Reshaping a minibinder for a rice SKP1-like protein

The starting design is a 73-residue minibinder that lays four beta strands against the helices and nearby loops of a SKP1-like protein from rice (Oryza).

Target sequence: MRKHHNTRIRFFHVMITLKSSDGEPVEVTEASARISKVIGDKIDAGRGGEAIPLPHVDKKTLKKVIEYCDEHANENSDTDEQKEELKNWDKAFIDELDEDDGSFLFLVLLASSYLKIDGLLDLTYQRVADNSKAKTTEEIRKTFSTIEIELSDKEEEEQQQEEEIRPENV

Starting binder: EKSKKKVVVGRYETVTDENGDEILVIMLEVYINDKLEFTIPLPFLLDDDGRVLEAVTPGSEDIEEILDLLAEQ

Predicted complex (target, then binder):
Amino acid sequence: MRKHHNTRIRFFHVMITLKSSDGEPVEVTEASARISKVIGDKIDAGRGGEAIPLPHVDKKTLKKVIEYCDEHANENSDTDEQKEELKNWDKAFIDELDEDDGSFLFLVLLASSYLKIDGLLDLTYQRVADNSKAKTTEEIRKTFSTIEIELSDKEEEEQQQEEEIRPENV
Amino acid sequence: EKSKKKVVVGRYETVTDENGDEILVIMLEVYINDKLEFTIPLPFLLDDDGRVLEAVTPGSEDIEEILDLLAEQ
Repeated sequence: MRKHHNTRIRFFHVMITLKSSDGEPVEVTEASARISKVIGDKIDAGRGGEAIPLPHVDKKTLKKVIEYCDEHANENSDTDEQKEELKNWDKAFIDELDEDDGSFLFLVLLASSYLKIDGLLDLTYQRVADNSKAKTTEEIRKTFSTIEIELSDKEEEEQQQEEEIRPENV
Repeated sequence: EKSKKKVVVGRYETVTDENGDEILVIMLEVYINDKLEFTIPLPFLLDDDGRVLEAVTPGSEDIEEILDLLAEQ
């Protein structure tokens, strides 16, 4: 067992740095990043070396998007067993997104649309449709009004820690 | 480190297609700093009782037809 990472080059994993709307860096393999057509196009255009800013996706949402991309970047789903395992994983993944009042599910849906990740967009959209099945138009309006209100309430408290740290190091 | 504020507003329209099928379209409007940045249409097919039957997951051509119907209203 080797812990020196001497063989990292032989693993052919190219890492891409993404920068969330919060300004936080997130590392992802190139294979996972290319699940997003938007990020793939930026890799091809950006010459690969610089952090890729994603101004409309916060870090929490971006990490969940990357979890999906990592699982779907695995080489193939050629066998029936591999296809079934991926379906089970997708089911568990979407269940986790849908634990709250649906607001995080919507944030991931918006991110998948922005990043053009067709599989994730379809997965999230299908869950929204399933949650809406057999509801009347009026029940749908109530459901989405509640989500709309909750998303707008969380905007004011972020400035308390402006004073961060920056010790002297000149 | 000025924060951006993101607000999602759902709007709801119903259109009837050429066959008389009702489609509920939820328009998700995403505002950042009070400016509309995206709109994402989510169309759902309604059954004869006006209840959601299933998602409309067609190719982009069908979504564009739905958007055209909404614009004609």

The binder's second and third strands supply a mostly hydrophobic face, which meets Phe106, Leu110, Tyr125, Ile140 and Phe144 on the target. Its fourth strand makes backbone hydrogen bonds to the target loop at Ala134 and Lys135, while its first has scattered contacts with the target's His56, Arg141 and Glu148.

Every structure and outcome here is computed, and none has been measured. Each variant is made from the current lead, the best design so far, and compared with it. Substitutions are always in the binder, and the partners they touch belong to the target.

The first variant combines K6M, L42M and V56I. Lys6 starts out hydrogen-bonded to the backbone of the target's His56. Leu42 rests against the target's Tyr125, which also bonds to the backbone of binder Val56.

The variant ranks higher and becomes the current lead. Met6 pairs its backbone with the target's Ile149 and lies against Ile149 and Leu151. Beside it, binder Lys4 gains a backbone bond to Leu151, and Lys5 a salt bridge to Glu148. Met42 now reaches Phe144 as well, while Ile56 only grazes Tyr125. The new strand pairing is a plausible source of the gain, though the three substitutions cannot be separated.

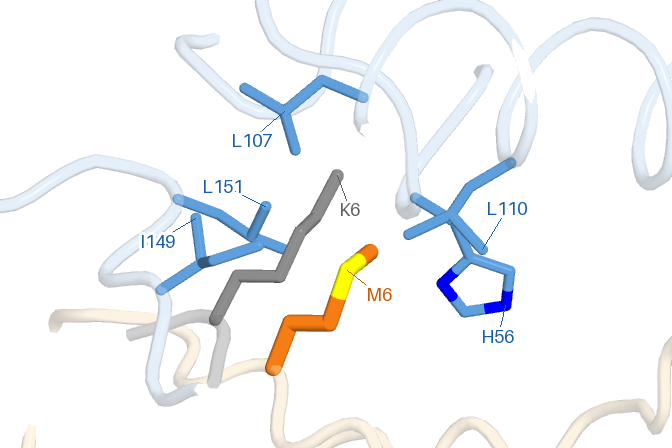
K6M, with the old side chain in gray, the new one in orange and target residues, including His56, Ile149 and Leu151, in blue. These views use one predicted model apiece and draw its polar contacts as dashes; some don't hold up in repeat predictions, and the text doesn't count them.

Next come G10P and Y12F in the first strand. Gly10 hardly reaches the target's Phe144. Tyr12 sits against Ile140, Arg141 and Phe144 and hydrogen-bonds to the backbones of the latter two.

Together they are expected to help, and both are kept. Pro10 settles against Phe144 and Ser145, while Phe12 keeps the ring contacts without the hydrogen bonds. Proline adds nonpolar surface and restricts a backbone that glycine leaves flexible, which may outweigh the missing hydroxyl.

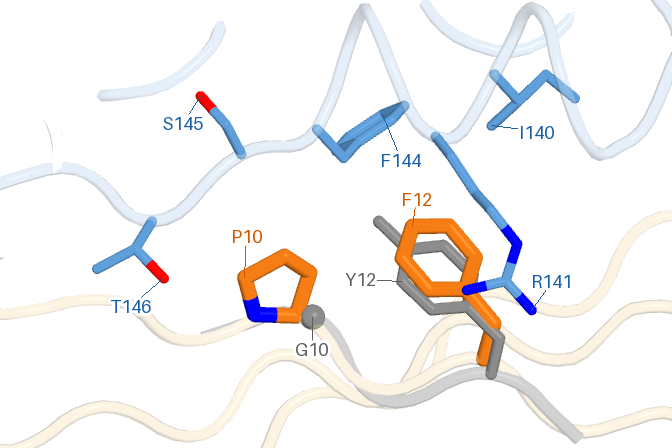
Y12F and G10P beside the target's Ile140, Arg141, Phe144 and Ser145.

L28F enlarges a residue that touches the target's Phe106, and A55G removes a methyl group resting on its Tyr125.

This pair is superior by the score and joins the lead. Phe28 spans Phe106 and Phe144, Gly55 keeps only faint contact, and the backbone of binder Ile56 recovers the bond to Tyr125. An aromatic ring probably suits the space between two target phenylalanines, although the glycine may also contribute.

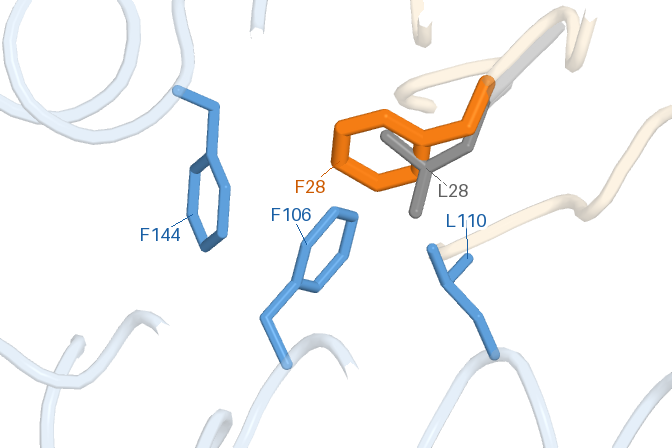
L28F with the target's Phe106, Leu110 and Phe144.

F44L, made alone, replaces a third-strand ring that lies on the target's Ala129 and Ser132.

The ranking stays about level, so Phe44 remains. Leucine holds Ala129 but loses Ser132, and binder Met42 slips off Leu109. A smaller hydrophobic side chain appears adequate here.

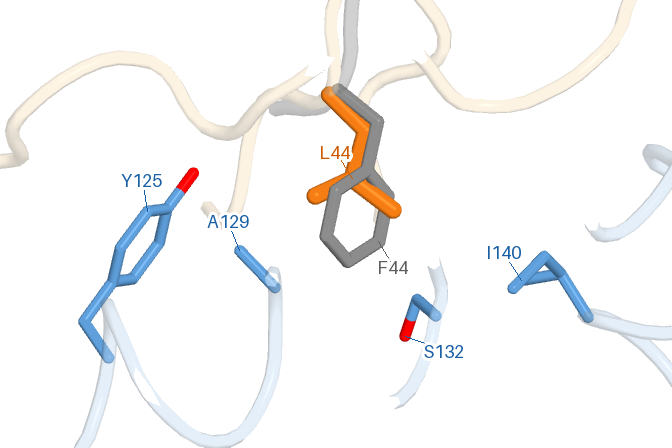
F44L near the target's Tyr125, Ala129 and Ser132.

V9H and P10Q put polar side chains into the first strand, where Val9 brushes the target's Thr146 and Pro10 now sits against Ser145 and Thr146.

The result is expected to be a weaker binder and is set aside. His9 finds no lasting partner. Gln10 touches Phe144 and bonds to the backbone of Arg141, but binder Val7 loses Glu148, and Leu24 and Ile26 both lose Ile140. Giving up the proline, or the strand-favoring valine, may change how the sheet sits.

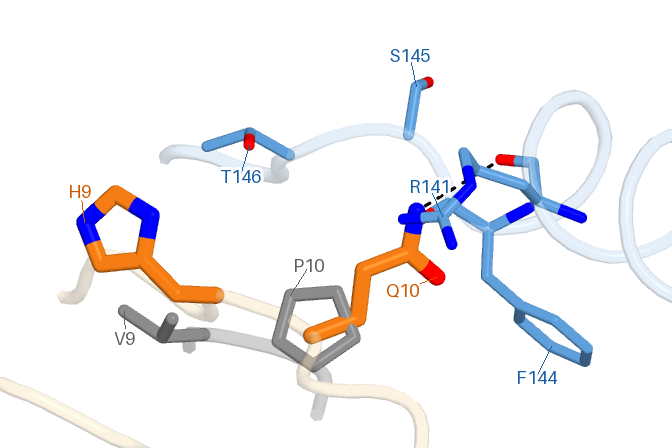
P10Q and V9H alongside the target's Arg141, Phe144, Ser145 and Thr146.

V7K and K35E both alter charge. Val7 touches the target's Glu148, whereas Lys35 has no consistent contact.

The score hardly moves, and the lead is unchanged. Lys7 reaches Thr146 as well as Glu148, and Glu35 stays clear of the target. Binder Lys5 loses its salt bridge to Glu148, so gain and loss may cancel.

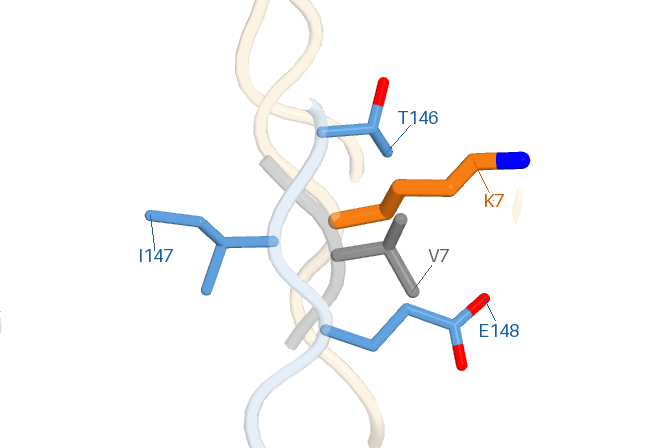
V7K next to the target's Thr146, Ile147 and Glu148.

L24Y, E37L and P43Q change separate patches. Leu24 touches the target's Thr137 and Ile140, and Glu37 its His56. Pro43 leans on Tyr125 and bonds to it through the backbone.

This variant ranks about the same and is not adopted. Tyr24 adds a hydrogen bond to Arg141, Leu37 stays on His56, and Gln43 keeps the backbone bond. Contacts shift elsewhere, with binder Phe12 leaving Ile140 and Ile40 gaining Leu109, in what looks like an even trade.

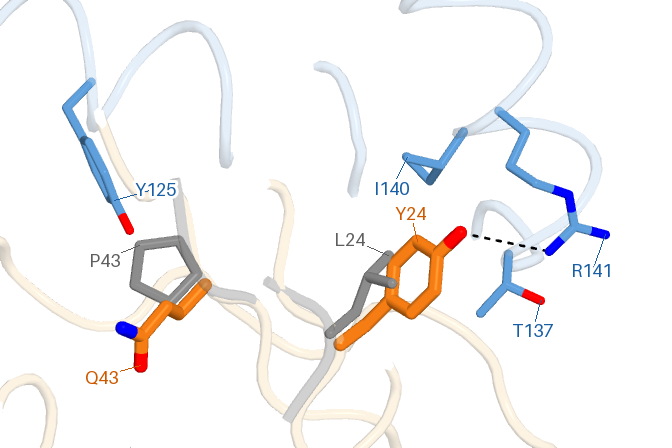
L24Y and P43Q with the target's Tyr125, Thr137, Ile140 and Arg141.

I40L moves the branch point of a third-strand side chain that lies on the target's Leu110 and Ser113.

Little difference is predicted, and the lead keeps Ile40. Leucine only skims Leu109, Leu110 and Ser113, a looser fit that carries no evident cost in this setting.

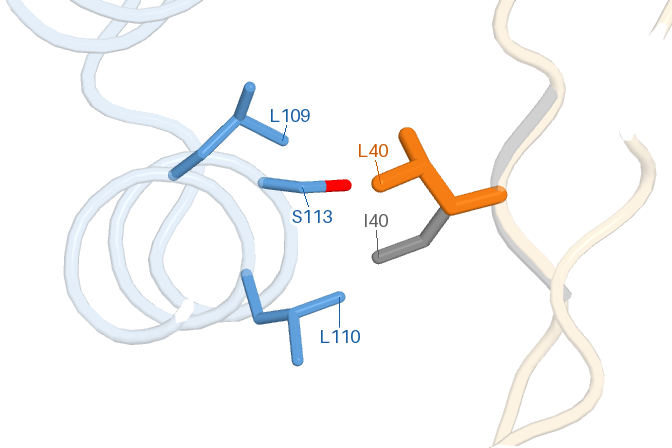
I40L facing the target's Leu109, Leu110 and Ser113.

I26V trims one carbon from a second-strand residue touching the target's Ile140 and Phe144.

It roughly ties with the current lead, which stays in place. Valine scarcely reaches either partner, suggesting that close contact at this position matters little.

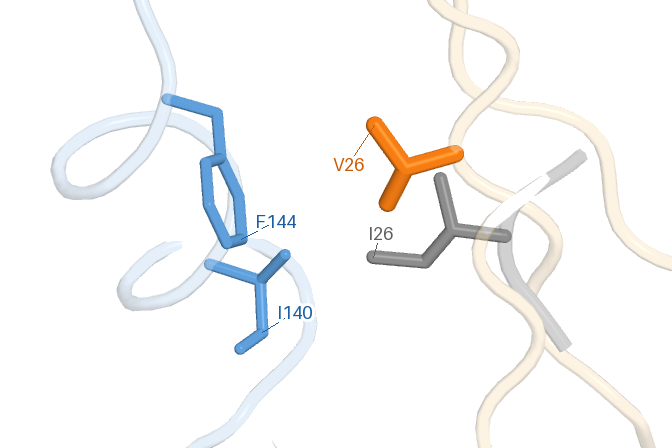
I26V beside the target's Ile140 and Phe144.

F44Y adds a hydroxyl to the ring lying on the target's Ala129 and Ser132, while L46V shortens a residue that grazes its Thr137.

The pair is inferior by the score and is dropped. Tyr44 keeps both contacts and hydrogen-bonds to Ser132. Val46 loses touch with the target, while binder Gly50 gains backbone bonding to Thr137. However, binder Met42 comes off Phe144, and Arg51 off Lys135. The new bonds may not repay the lost packing and the cost of taking polar groups out of water. Either substitution could be responsible.

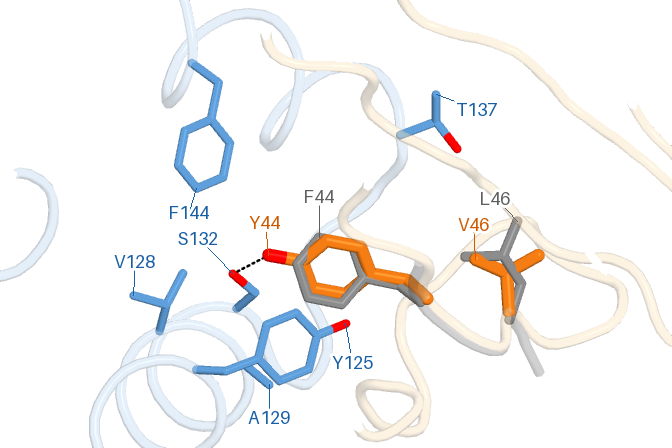
F44Y and L46V among the target's Ala129, Ser132, Thr137 and Phe144.

M6F, P10L and M42F introduce bulkier hydrophobic groups. Met6 pairs with the target's Ile149 and touches Leu151, Pro10 meets Ser145 and Thr146, and Met42 fits among Leu109, Tyr125, Val128 and Phe144.

These changes are expected to hurt, and none is kept. Phe6 loses the backbone bond to Ile149, and the neighboring links from binder Lys4 to Leu151 and Lys5 to Glu148 also disappear. Leu10 shifts to Phe144 and Glu148, while Phe42 retains only Leu109 and Tyr125. Disrupted strand pairing is a likely cause, and rigid rings may fit these sites less well than flexible methionines.

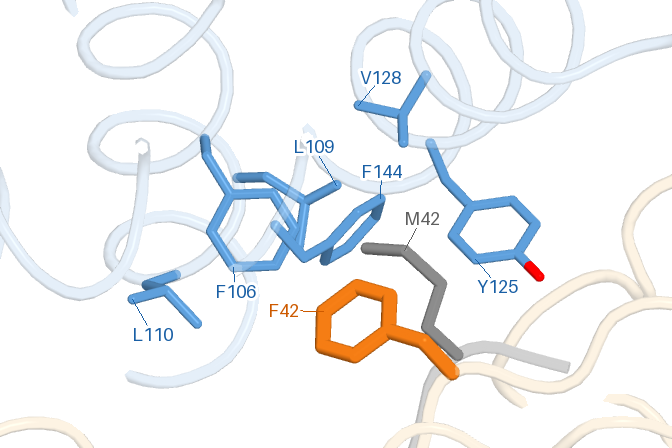
M42F with target residues including Leu109, Tyr125, Val128 and Phe144.

Another variant joins K4V, V7K and I32L. Lys4 pairs through its backbone with the target's Leu151, Val7 touches Glu148, and Ile32 touches the target's His56.

No clear change in rank follows, so the lead stands. Val4 preserves the backbone bond, which evidently does not need lysine, and Leu32 adds contact with the target's Pro55. Lys7 again gains Thr146 as the Lys5 salt bridge disappears, perhaps another even exchange.

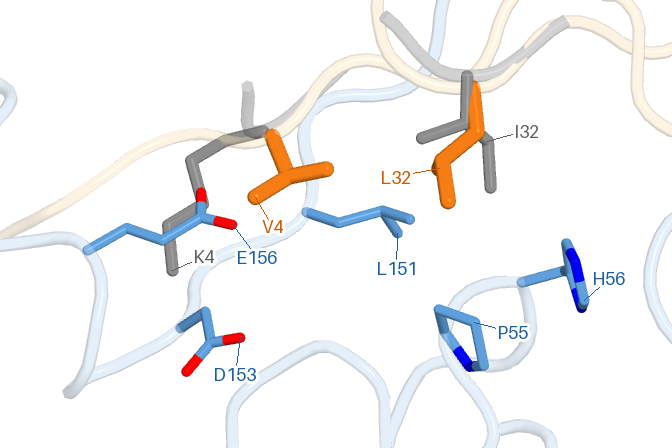
K4V and I32L near the target's Pro55, His56 and Leu151, with the old binder laid onto the new pose.

V7K is then combined with P43A and I63Y. Val7 lies against the target's Glu148, Pro43 both touches and bonds to Tyr125, and Ile63, in the binder's helix, has no regular partner.

This design is expected to be a stronger binder and becomes the current lead. Lys7 behaves as before, Ala43 keeps just the backbone bond, and Tyr63 lightly brushes Tyr125. The binder also loses its Lys5 salt bridge and the contacts of Ile26 with Ile140 and Met42 with Phe144. These contacts do not explain the gain. Earlier variants with V7K were neutral, which points toward the other substitutions or the combination.

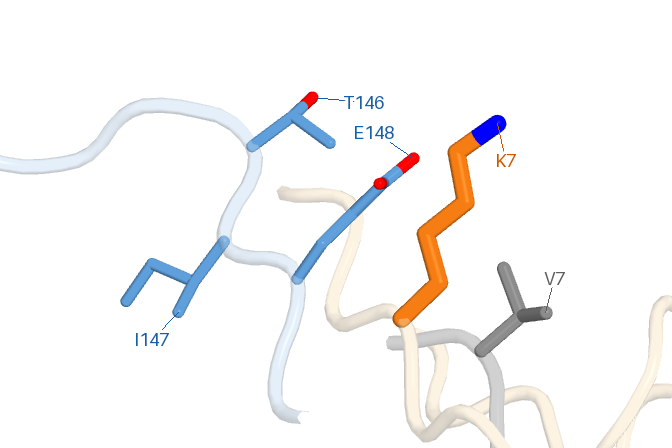
V7K alongside the target's Thr146, Ile147 and Glu148.

I40L is made on this new lead, where Ile40 still rests on the target's Leu110 and Ser113.

This time it ranks higher and is carried forward. Leu40 sits against Leu109 and Ser113, which it previously only skimmed. As the sole change, it earns the credit. The intervening substitutions may have shifted the third strand enough for leucine's shape to fit the target helix.

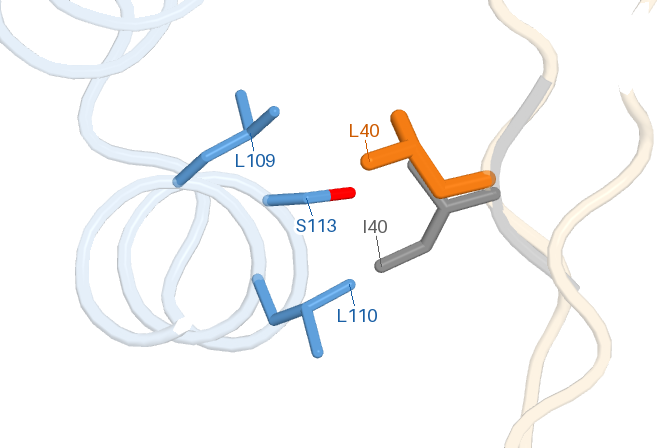
I40L with the target's Leu109, Leu110 and Ser113.

E1N and K35E alter the binder's N-terminus and third strand, at positions with no sustained hold on the target.

The predicted effect is neutral, and neither is retained. Asn1 and Glu35 find no steady partners either, which probably accounts for the result.

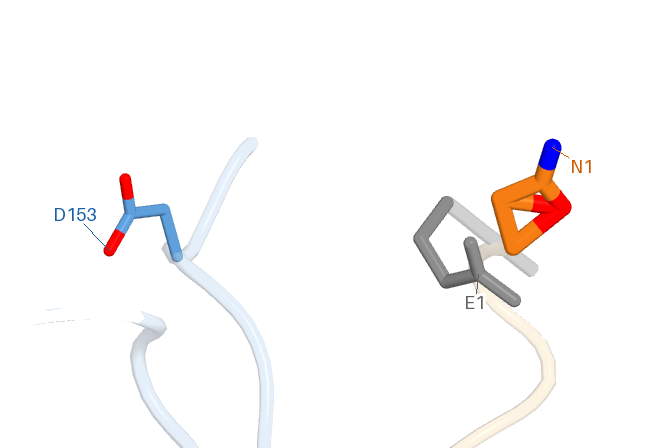
E1N shown with the target's Asp153.

S3A and L40A replace two side chains with methyl groups. Ser3 grazes the target's Glu150 and Ser152, while Leu40 lies on Leu109 and Ser113.

The variant ranks lower and is discarded. Ala3 has no stable contact, and Ala40 only just reaches Leu110 and Ser113. Lost hydrophobic bulk at position 40 is the likelier cause, though S3A is not tested separately.

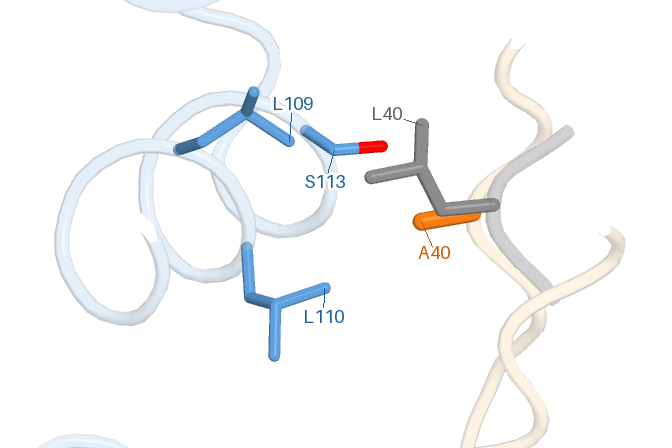
L40A opposite the target's Leu109, Leu110 and Ser113.

E13H replaces a first-strand glutamate that makes no persistent contact with the target.

By the score it is on a par with the current lead, so Glu13 stays. His13 also remains off the interface, consistent with the flat result, although binder Leu40 loses its contact with Ser113.

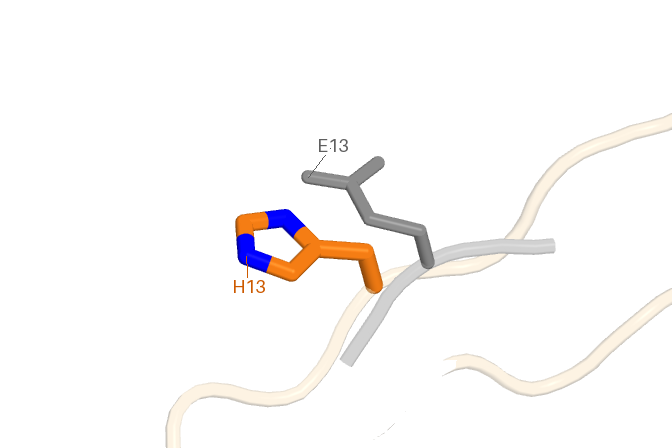
E13H, with no target residue close enough to be drawn.

The best design overall is the lead produced by the second I40L variant. It carries K6M, V7K, G10P, Y12F, L28F, I40L, L42M, P43A, A55G, V56I and I63Y. It ranks far higher than the start, and its interface is predicted with confidence.

Final binder: EKSKKMKVVPRFETVTDENGDEILVIMFEVYINDKLEFTLPMAFLLDDDGRVLEGITPGSEDYEEILDLLAEQ

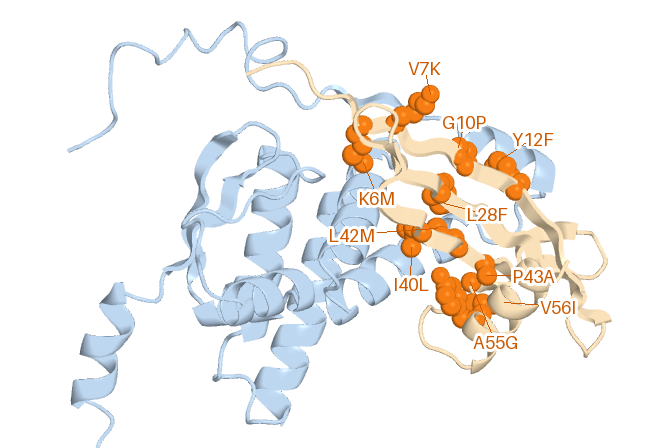
The final complex, with the target in pale blue, the binder in pale orange and side chains that differ from the start as orange spheres.

The predictions favor a binder that pairs one strand with the target and covers the adjoining helices with hydrophobic side chains. Binder positions 4, 6 and 8 make backbone bonds to the target's Leu151, Ile149 and Ile147, and the preferred designs have methionine at 6 and proline at 10. Over the helices, they place Phe12 on Ile140 and Arg141, Phe28 between Phe106 and Phe144, and a flexible Met42 among Leu109, Tyr125 and Val128. Position 40 suits a large aliphatic residue, with leucine's advantage depending on the rest of the design. Backbone bonds from binder positions 43 and 56 to Tyr125, and from Val52 to Ala134 and Lys135, help complete the interface.

Binder position 26 tolerates valine and position 44 tolerates leucine, while charge changes away from the interface do little. The lower-ranked variants all carry several substitutions, so their warnings are tentative. They argue against replacing Pro10, putting rings at 6 and 42, cutting position 40 down to alanine, or pairing tyrosine at 44 with a shorter residue at 46. In these predictions, an added hydrogen bond is no assurance of improvement when packing is lost elsewhere.